# Nanobody design against a helix-turn-helix protein

The target was a helix-turn-helix domain-containing protein: MGKLDFLYRMELPHRAVAVYIYLSDRANKEGQCWPAVPTIAREIKLSEATVRRAIRDLRKAGLVETEQRYRTKGGKSSLLFQLKDR

The starting nanobody, numbered sequentially along its chain, was: EVQLLESGGGEVQPGGSLRLSCAASGSNFGTAQMSWYRQAPGKQREWVSTIILPGFTFYAESVKGRFTISRDNAKNTLYLQMSSLRAEDTAVYYCARSERFYLGDIGKVDYWGQGTLVTVKP

Computed backbone of the complex, before any changes:
Amino acid sequence: MGKLDFLYRMELPHRAVAVYIYLSDRANKEGQCWPAVPTIAREIKLSEATVRRAIRDLRKAGLVETEQRYRTKGGKSSLLFQLKDR
Amino acid sequence: EVQLLESGGGEVQPGGSLRLSCAASGSNFGTAQMSWYRQAPGKQREWVSTIILPGFTFYAESVKGRFTISRDNAKNTLYLQMSSLRAEDTAVYYCARSERFYLGDIGKVDYWGQGTLVTVKP
């Protein structure tokens, strides 16, 4: 677990650890990914509300930045997640 | 080459306990996401539990509070401690390894063991 060992030392809720690992598995070489919240929730068996709470936990901890993306027609799309170094 | 070998199955009475072990070979056991699945006669294989880090464990609702998943990375071994066993727990239990994190998605398992039979006698 070398690159994820820092998660043991942080006092993160289990929901946040699960979401972080999910995002880490899908991130490109720049540390970016954009899975939809419903997709995350289904794939790691958390409610969408719990996933959103976990994302807030990760932002507060400085582990993730998020940016709202928009469709060509202006409607909201999924969040862009930027994983931060630790 | 990843190989997974389960042991510890057997017959127990209702309310009894068993500890299953899965001896793993291959590189990077400590970074692998490890799970237990089970398959009762005539039924589909179903997810039981997953561990990603020590202390970060996930359970199917049907086993929560009765089963405990753990791992010993120094011994490359995955465990399932089963207690308060019931007839519906009778199944072949499989060790599973996934290279990416997904909960309970049988199609995302990358490596399977051969299984160990647990029988809870009425």

All structures and binding outcomes here were predicted by computer, and none was measured.

1. The first step swapped the binder's L to V at position 53 in CDR2 and L to K at position 103 in CDR3. L53 had touched target M1, while L103 lay against I44 and K45 and shared a backbone hydrogen bond with E43. The prediction flagged the pair as far looser than the start. No reliable pose emerged, possibly in part because lysine brought a positive charge beside target K45.

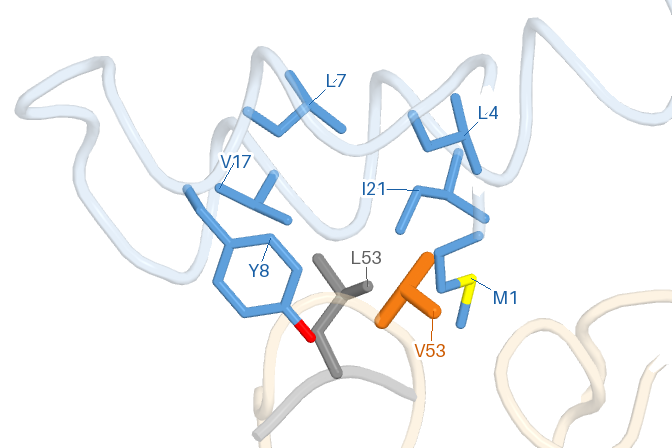
L to V at position 53 on the earlier pose, with the old side chain gray, the new one orange and target residues, including M1, blue. Dashes in these pictures mark polar contacts in a single prediction; the discussion ignores those that don't recur across predictions.

2. Next came Q to Y at position 33 in CDR1, where glutamine had hydrogen-bonded to target D25. The computed read was a gain in affinity, making this the running best. Tyrosine kept that bond and added packing against target I21 and D25, which likely explained the gain. Elsewhere, binder W47 met target K45, binder P54 formed a backbone hydrogen bond to Y8, and binder R100 lost its bond to D25's backbone.

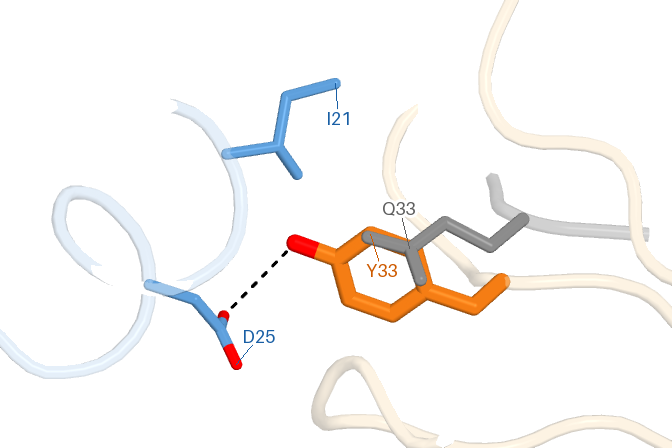
Q to Y at position 33, beside target I21 and D25.

3. This step combined Y back to Q at position 33 with F to I at position 101 in CDR3. F101 had nestled among target A18, I21, Y22 and I44, its backbone bonding to D25 and R26. With these swaps, the binder was expected to bind far worse. It had no dependable pose. Only I101 distinguished it from the start, suggesting that isoleucine could not fill the ring's place.

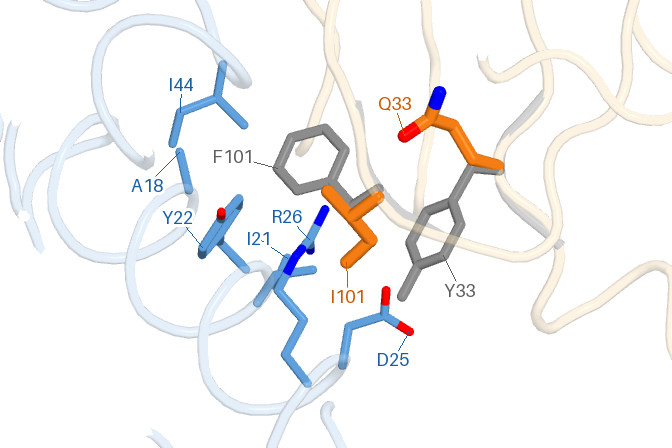
F to I at position 101 and Y to Q at position 33, overlaid near target I21, Y22 and D25.

4. Y to R at position 33 came with P to V at position 54 in CDR2. Y33 had rested on target I21 and D25, and P54's backbone had bonded to Y8. In the model, this form performed far worse than the running best. Its placement was uncertain. Losing either the aromatic ring or proline's restraint on the loop could have been responsible.

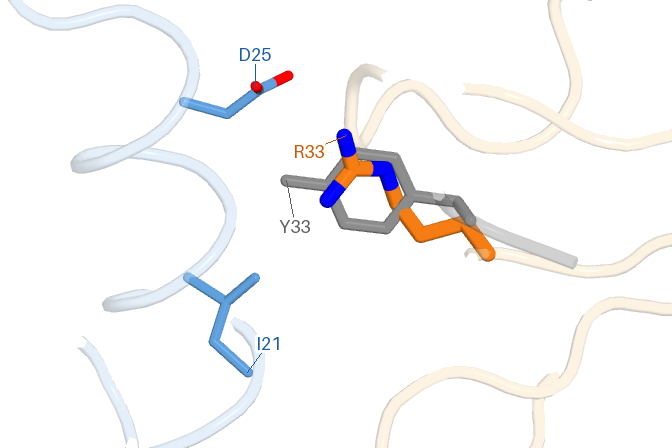
Y to R at position 33, near target I21 and D25.

5. The next swaps were Y to I at position 33, over target I21 and D25, and Y to H at position 102, a CDR3 contact with R26 and E43. They were flagged as probably much looser than the running best. I33 only grazed D25, and H102 only grazed E43. Those thinner contacts apparently outweighed new packing of binder P54 on target Y8 and a salt bridge from binder K108 to E43.

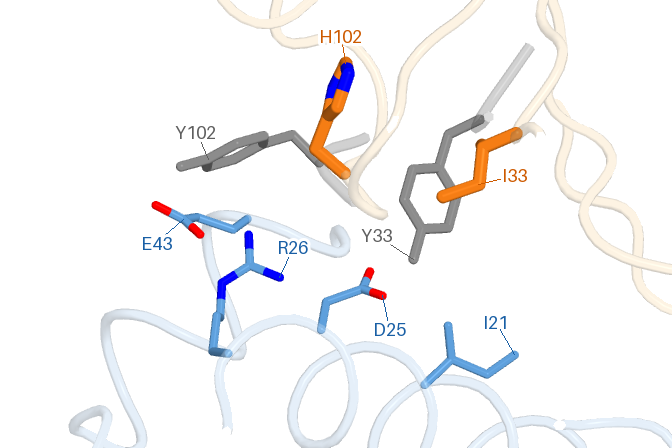
Y to H at position 102 and Y to I at position 33, with target I21, D25, R26 and E43.

6. This step made P to S at position 54, whose backbone had bonded to target Y8, and Y to S at position 102, which had leaned on R26 and E43. The read was a large predicted loss in affinity. No convincing complex formed, perhaps because serine offered neither proline's stiffness nor tyrosine's broad surface.

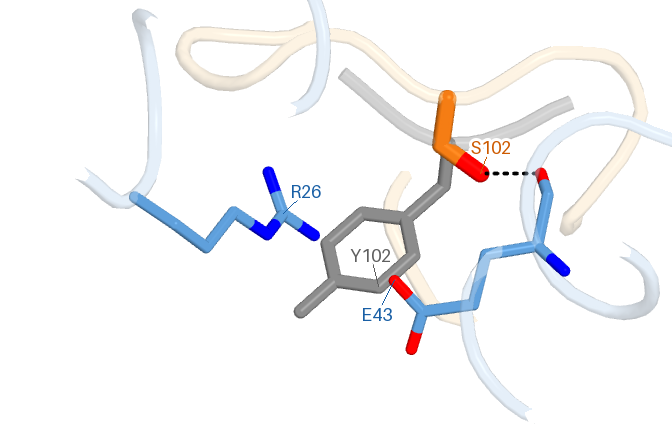
Y to S at position 102, beside target R26 and E43.

7. Y to L at position 33 and Y to V at position 102 replaced the rings lying on target I21 and D25 and on R26 and E43, respectively. With both made, predicted binding was far worse. The model found no trustworthy arrangement, suggesting that hydrophobic character alone was insufficient at one or both positions.

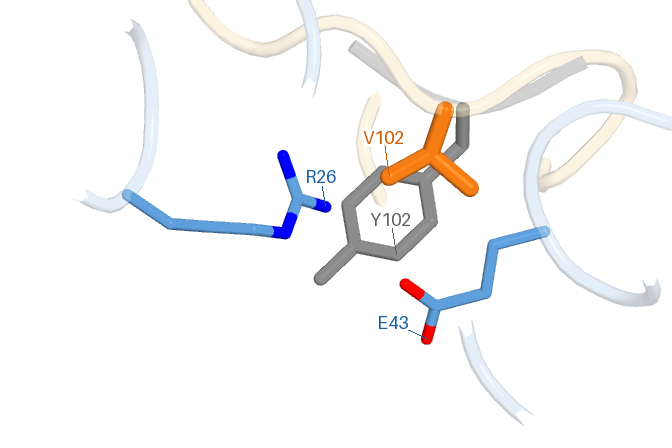
Y to V at position 102, near target R26 and E43.

8. P to W at position 54 was paired with R to Y at position 100 in CDR3. P54's backbone had bonded to target Y8, and R100 had sat near the like-charged target R26. This form was predicted to perform far below the running best. Its pose was unresolved, so crowding by either new ring remained only a guess.

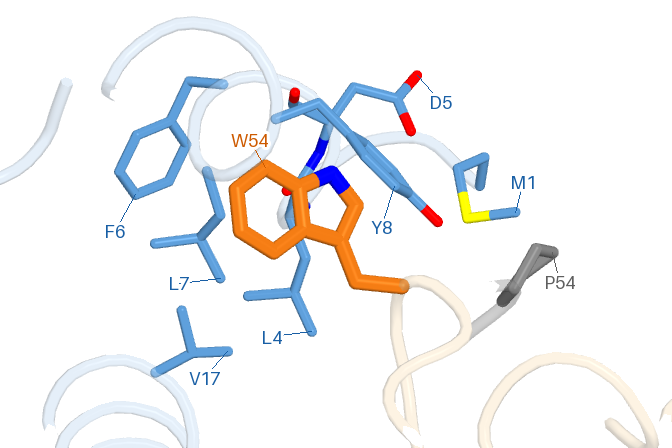
P to W at position 54, overlaid near target M1, L4 and Y8.

9. R to E at position 100, made alone, reversed the binder's positive charge beside target R26. It was flagged as likely far looser than the running best. Although opposite charges should attract, no credible pose appeared. The acidic target D25 was also nearby and may have repelled the glutamate.

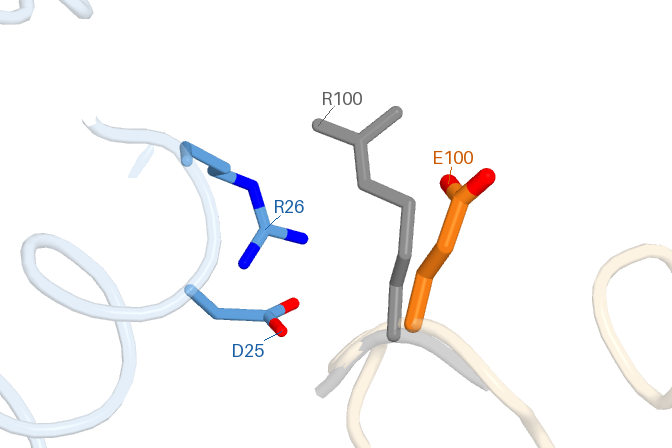
R to E at position 100, overlaid beside target D25 and R26.

10. This step swapped Y to F at position 102 and I to L at position 106, both in CDR3. Y102 had pressed against target R26 and E43, while I106 had no consistent partner. The modelled read was higher affinity, and both swaps joined the running best. F102 lightly brushed target R26, E43 and I44, L106 still lacked a steady contact, and binder K108 gained a salt bridge to E43. That bridge may have helped, but neither swap could be credited alone.

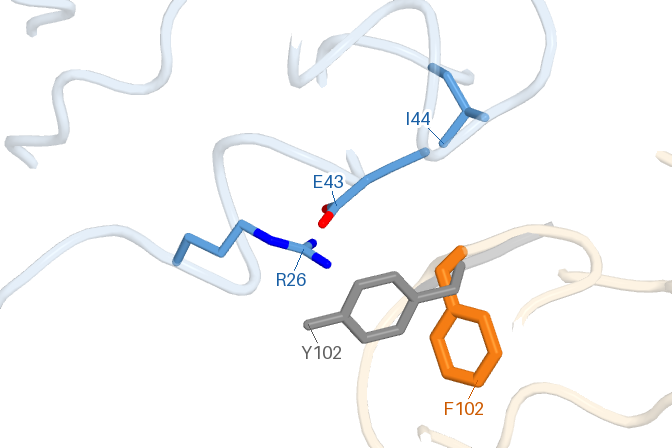
Y to F at position 102, with target R26, E43 and I44.

11. F to D at position 101 replaced the ring seated among target A18, I21, Y22 and I44. With this single swap, the binder was expected to bind far worse. It could not be placed reliably. A short, charged side chain probably left the hydrophobic patch uncovered while bringing an acid close to target D25.

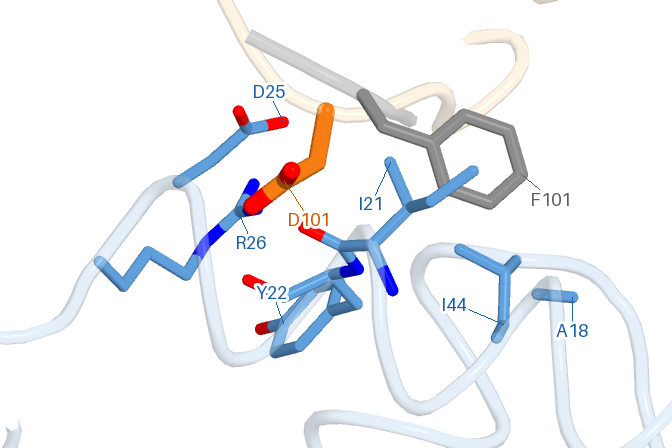
F to D at position 101, overlaid among target A18, I21, Y22 and I44.

12. T to M at position 31 in CDR1 accompanied F to V at position 56 in CDR2. T31 had touched target M1, and F56 had spanned Y8, H14 and V17. This form's computed performance fell far short of the running best. M31 still touched M1, but V56 reached only V17. Valine's shorter reach was a plausible cause, though the swaps were not separated.

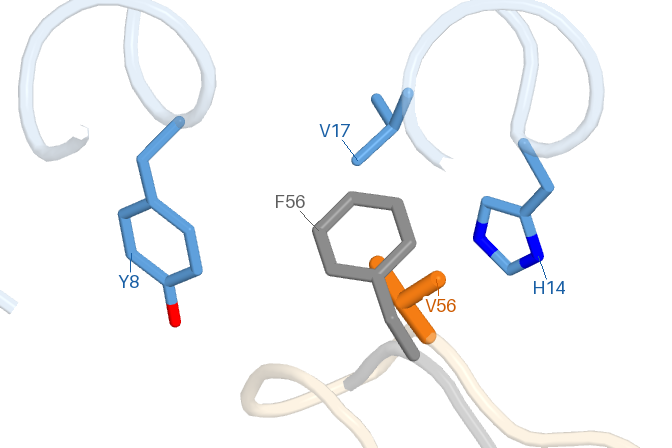
F to V at position 56, beside target Y8, H14 and V17.

13. L to G at position 53 removed the side chain resting on target M1. The prediction flagged it as looser than the running best. G53 merely skimmed target Y8, while binder P54 gained packing there. Lost hydrophobic surface or a floppier CDR2 could have accounted for the decline.

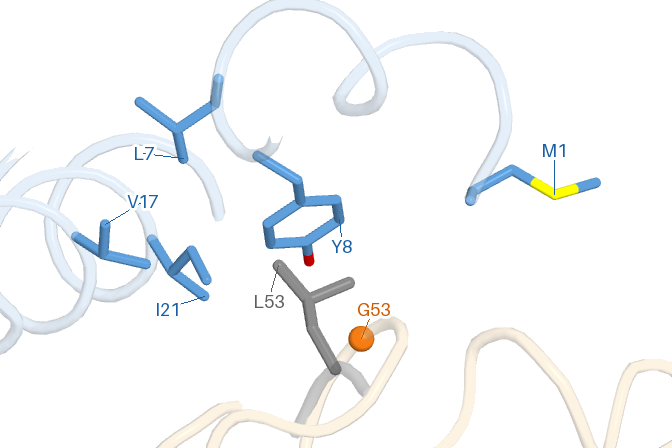
L to G at position 53, near target M1, Y8 and I21.

14. Two CDR2 swaps followed, F to W at position 56 and F to S at position 58. F56 had covered target Y8, H14 and V17, and F58 had covered H14 and A18. The read was a steep drop in predicted affinity. The pose shifted, with W56 contacting target H14, V17 and A18 and hydrogen-bonding to H14's backbone, while S58 held no lasting contact. The bigger ring, the missing ring or both may have unsettled the fit.

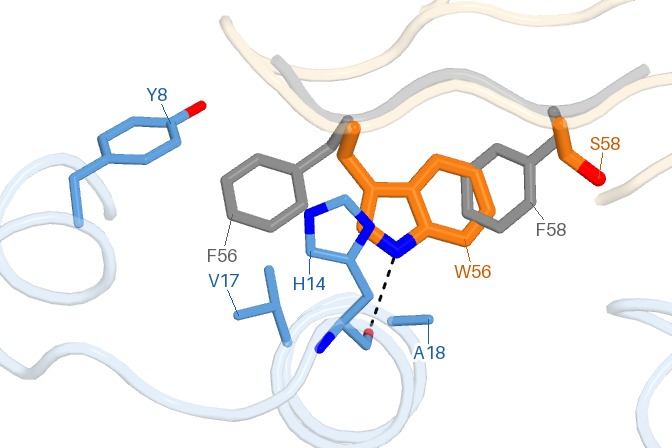
F to W at position 56 and F to S at position 58, with target Y8, H14, V17 and A18.

15. P to Y at position 54 came with F to D at position 101. P54 had contacted target M1 and Y8, and F101 the patch around I21 and I44. With both swaps, modelled binding was far worse. There was no clear pose. D101 had done the same alone in step 11, so this revealed little about Y54.

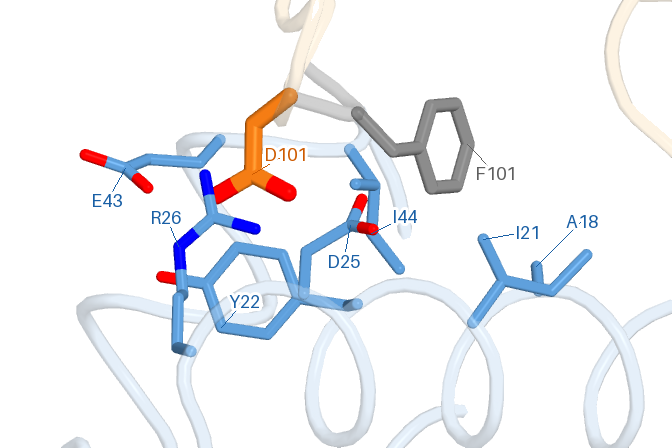
F to D at position 101, overlaid near target I21, Y22, D25 and I44.

16. This step made L to V at position 53, which had touched target M1, and F to K at position 102, which had brushed R26, E43 and I44. The form was predicted to fare far worse than the running best. Its binding geometry was uncertain. Lysine may have been repelled by target R26, although V53 had also featured in the large loss of step 1.

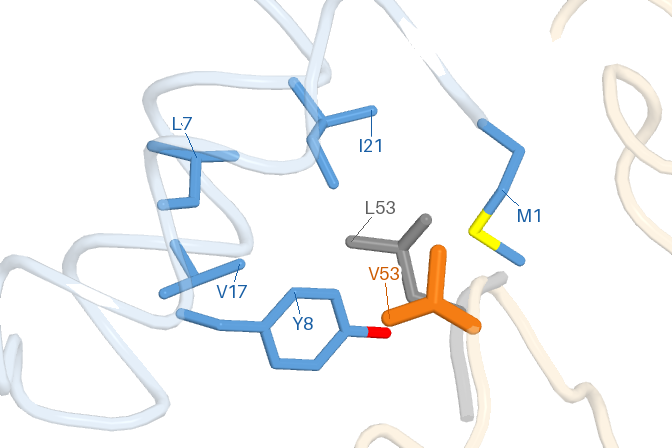
L to V at position 53, overlaid near target M1, Y8 and I21.

17. L to I at position 103 was paired with K to Q at position 108, both in CDR3. L103 had lain on target I44 and K45 with a backbone bond to E43, and K108 had salt-bridged to E43. The pair was flagged as tighter in the prediction and became the running best. I103 kept leucine's contacts, Q108 hydrogen-bonded to E43, and binder L53 left target M1. These contacts did not clearly explain the gain or show which swap mattered.

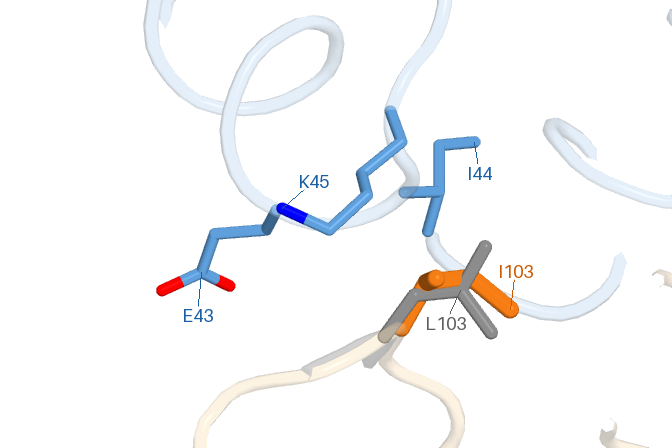
L to I at position 103, beside target E43, I44 and K45.

The best design overall carried Y33, F102, I103, L106 and Q108, and was predicted to bind far better than the start: EVQLLESGGGEVQPGGSLRLSCAASGSNFGTAYMSWYRQAPGKQREWVSTIILPGFTFYAESVKGRFTISRDNAKNTLYLQMSSLRAEDTAVYYCARSERFFIGDLGQVDYWGQGTLVTVKP

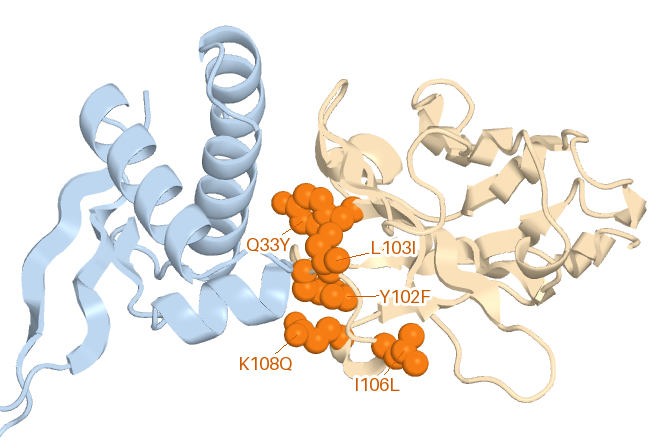
The final complex, with the target pale blue, the binder pale orange and side chains that differ from the start as orange spheres.

The predictions favored aromatic cover for the target's helices. Binder F101 belonged over target A18, I21, Y22 and I44, with its backbone bonded to D25 and R26. Tyrosine suited position 33, combining packing on target I21 with a hydrogen bond to D25, and it was the only gain traced to a single swap. In CDR2, the favored design kept hydrophobic I52 and L53 on target I21, with L53 also on L4, and spread F56 and F58 across Y8, H14, V17 and A18.

Along target E43 to K45, the predictions favored a branched hydrophobic residue at binder position 103, backbone-bonded to E43, and a polar partner for E43 at 108. Position 102 did best as phenylalanine or tyrosine. All three preferences rested on paired swaps.

The clearest things to avoid were aspartate or isoleucine at binder position 101, glutamate in place of R100, and glycine at 53. Replacing P54, shrinking F56 or F58, or putting lysine at 102 or 103 also accompanied large predicted losses, though always alongside another swap.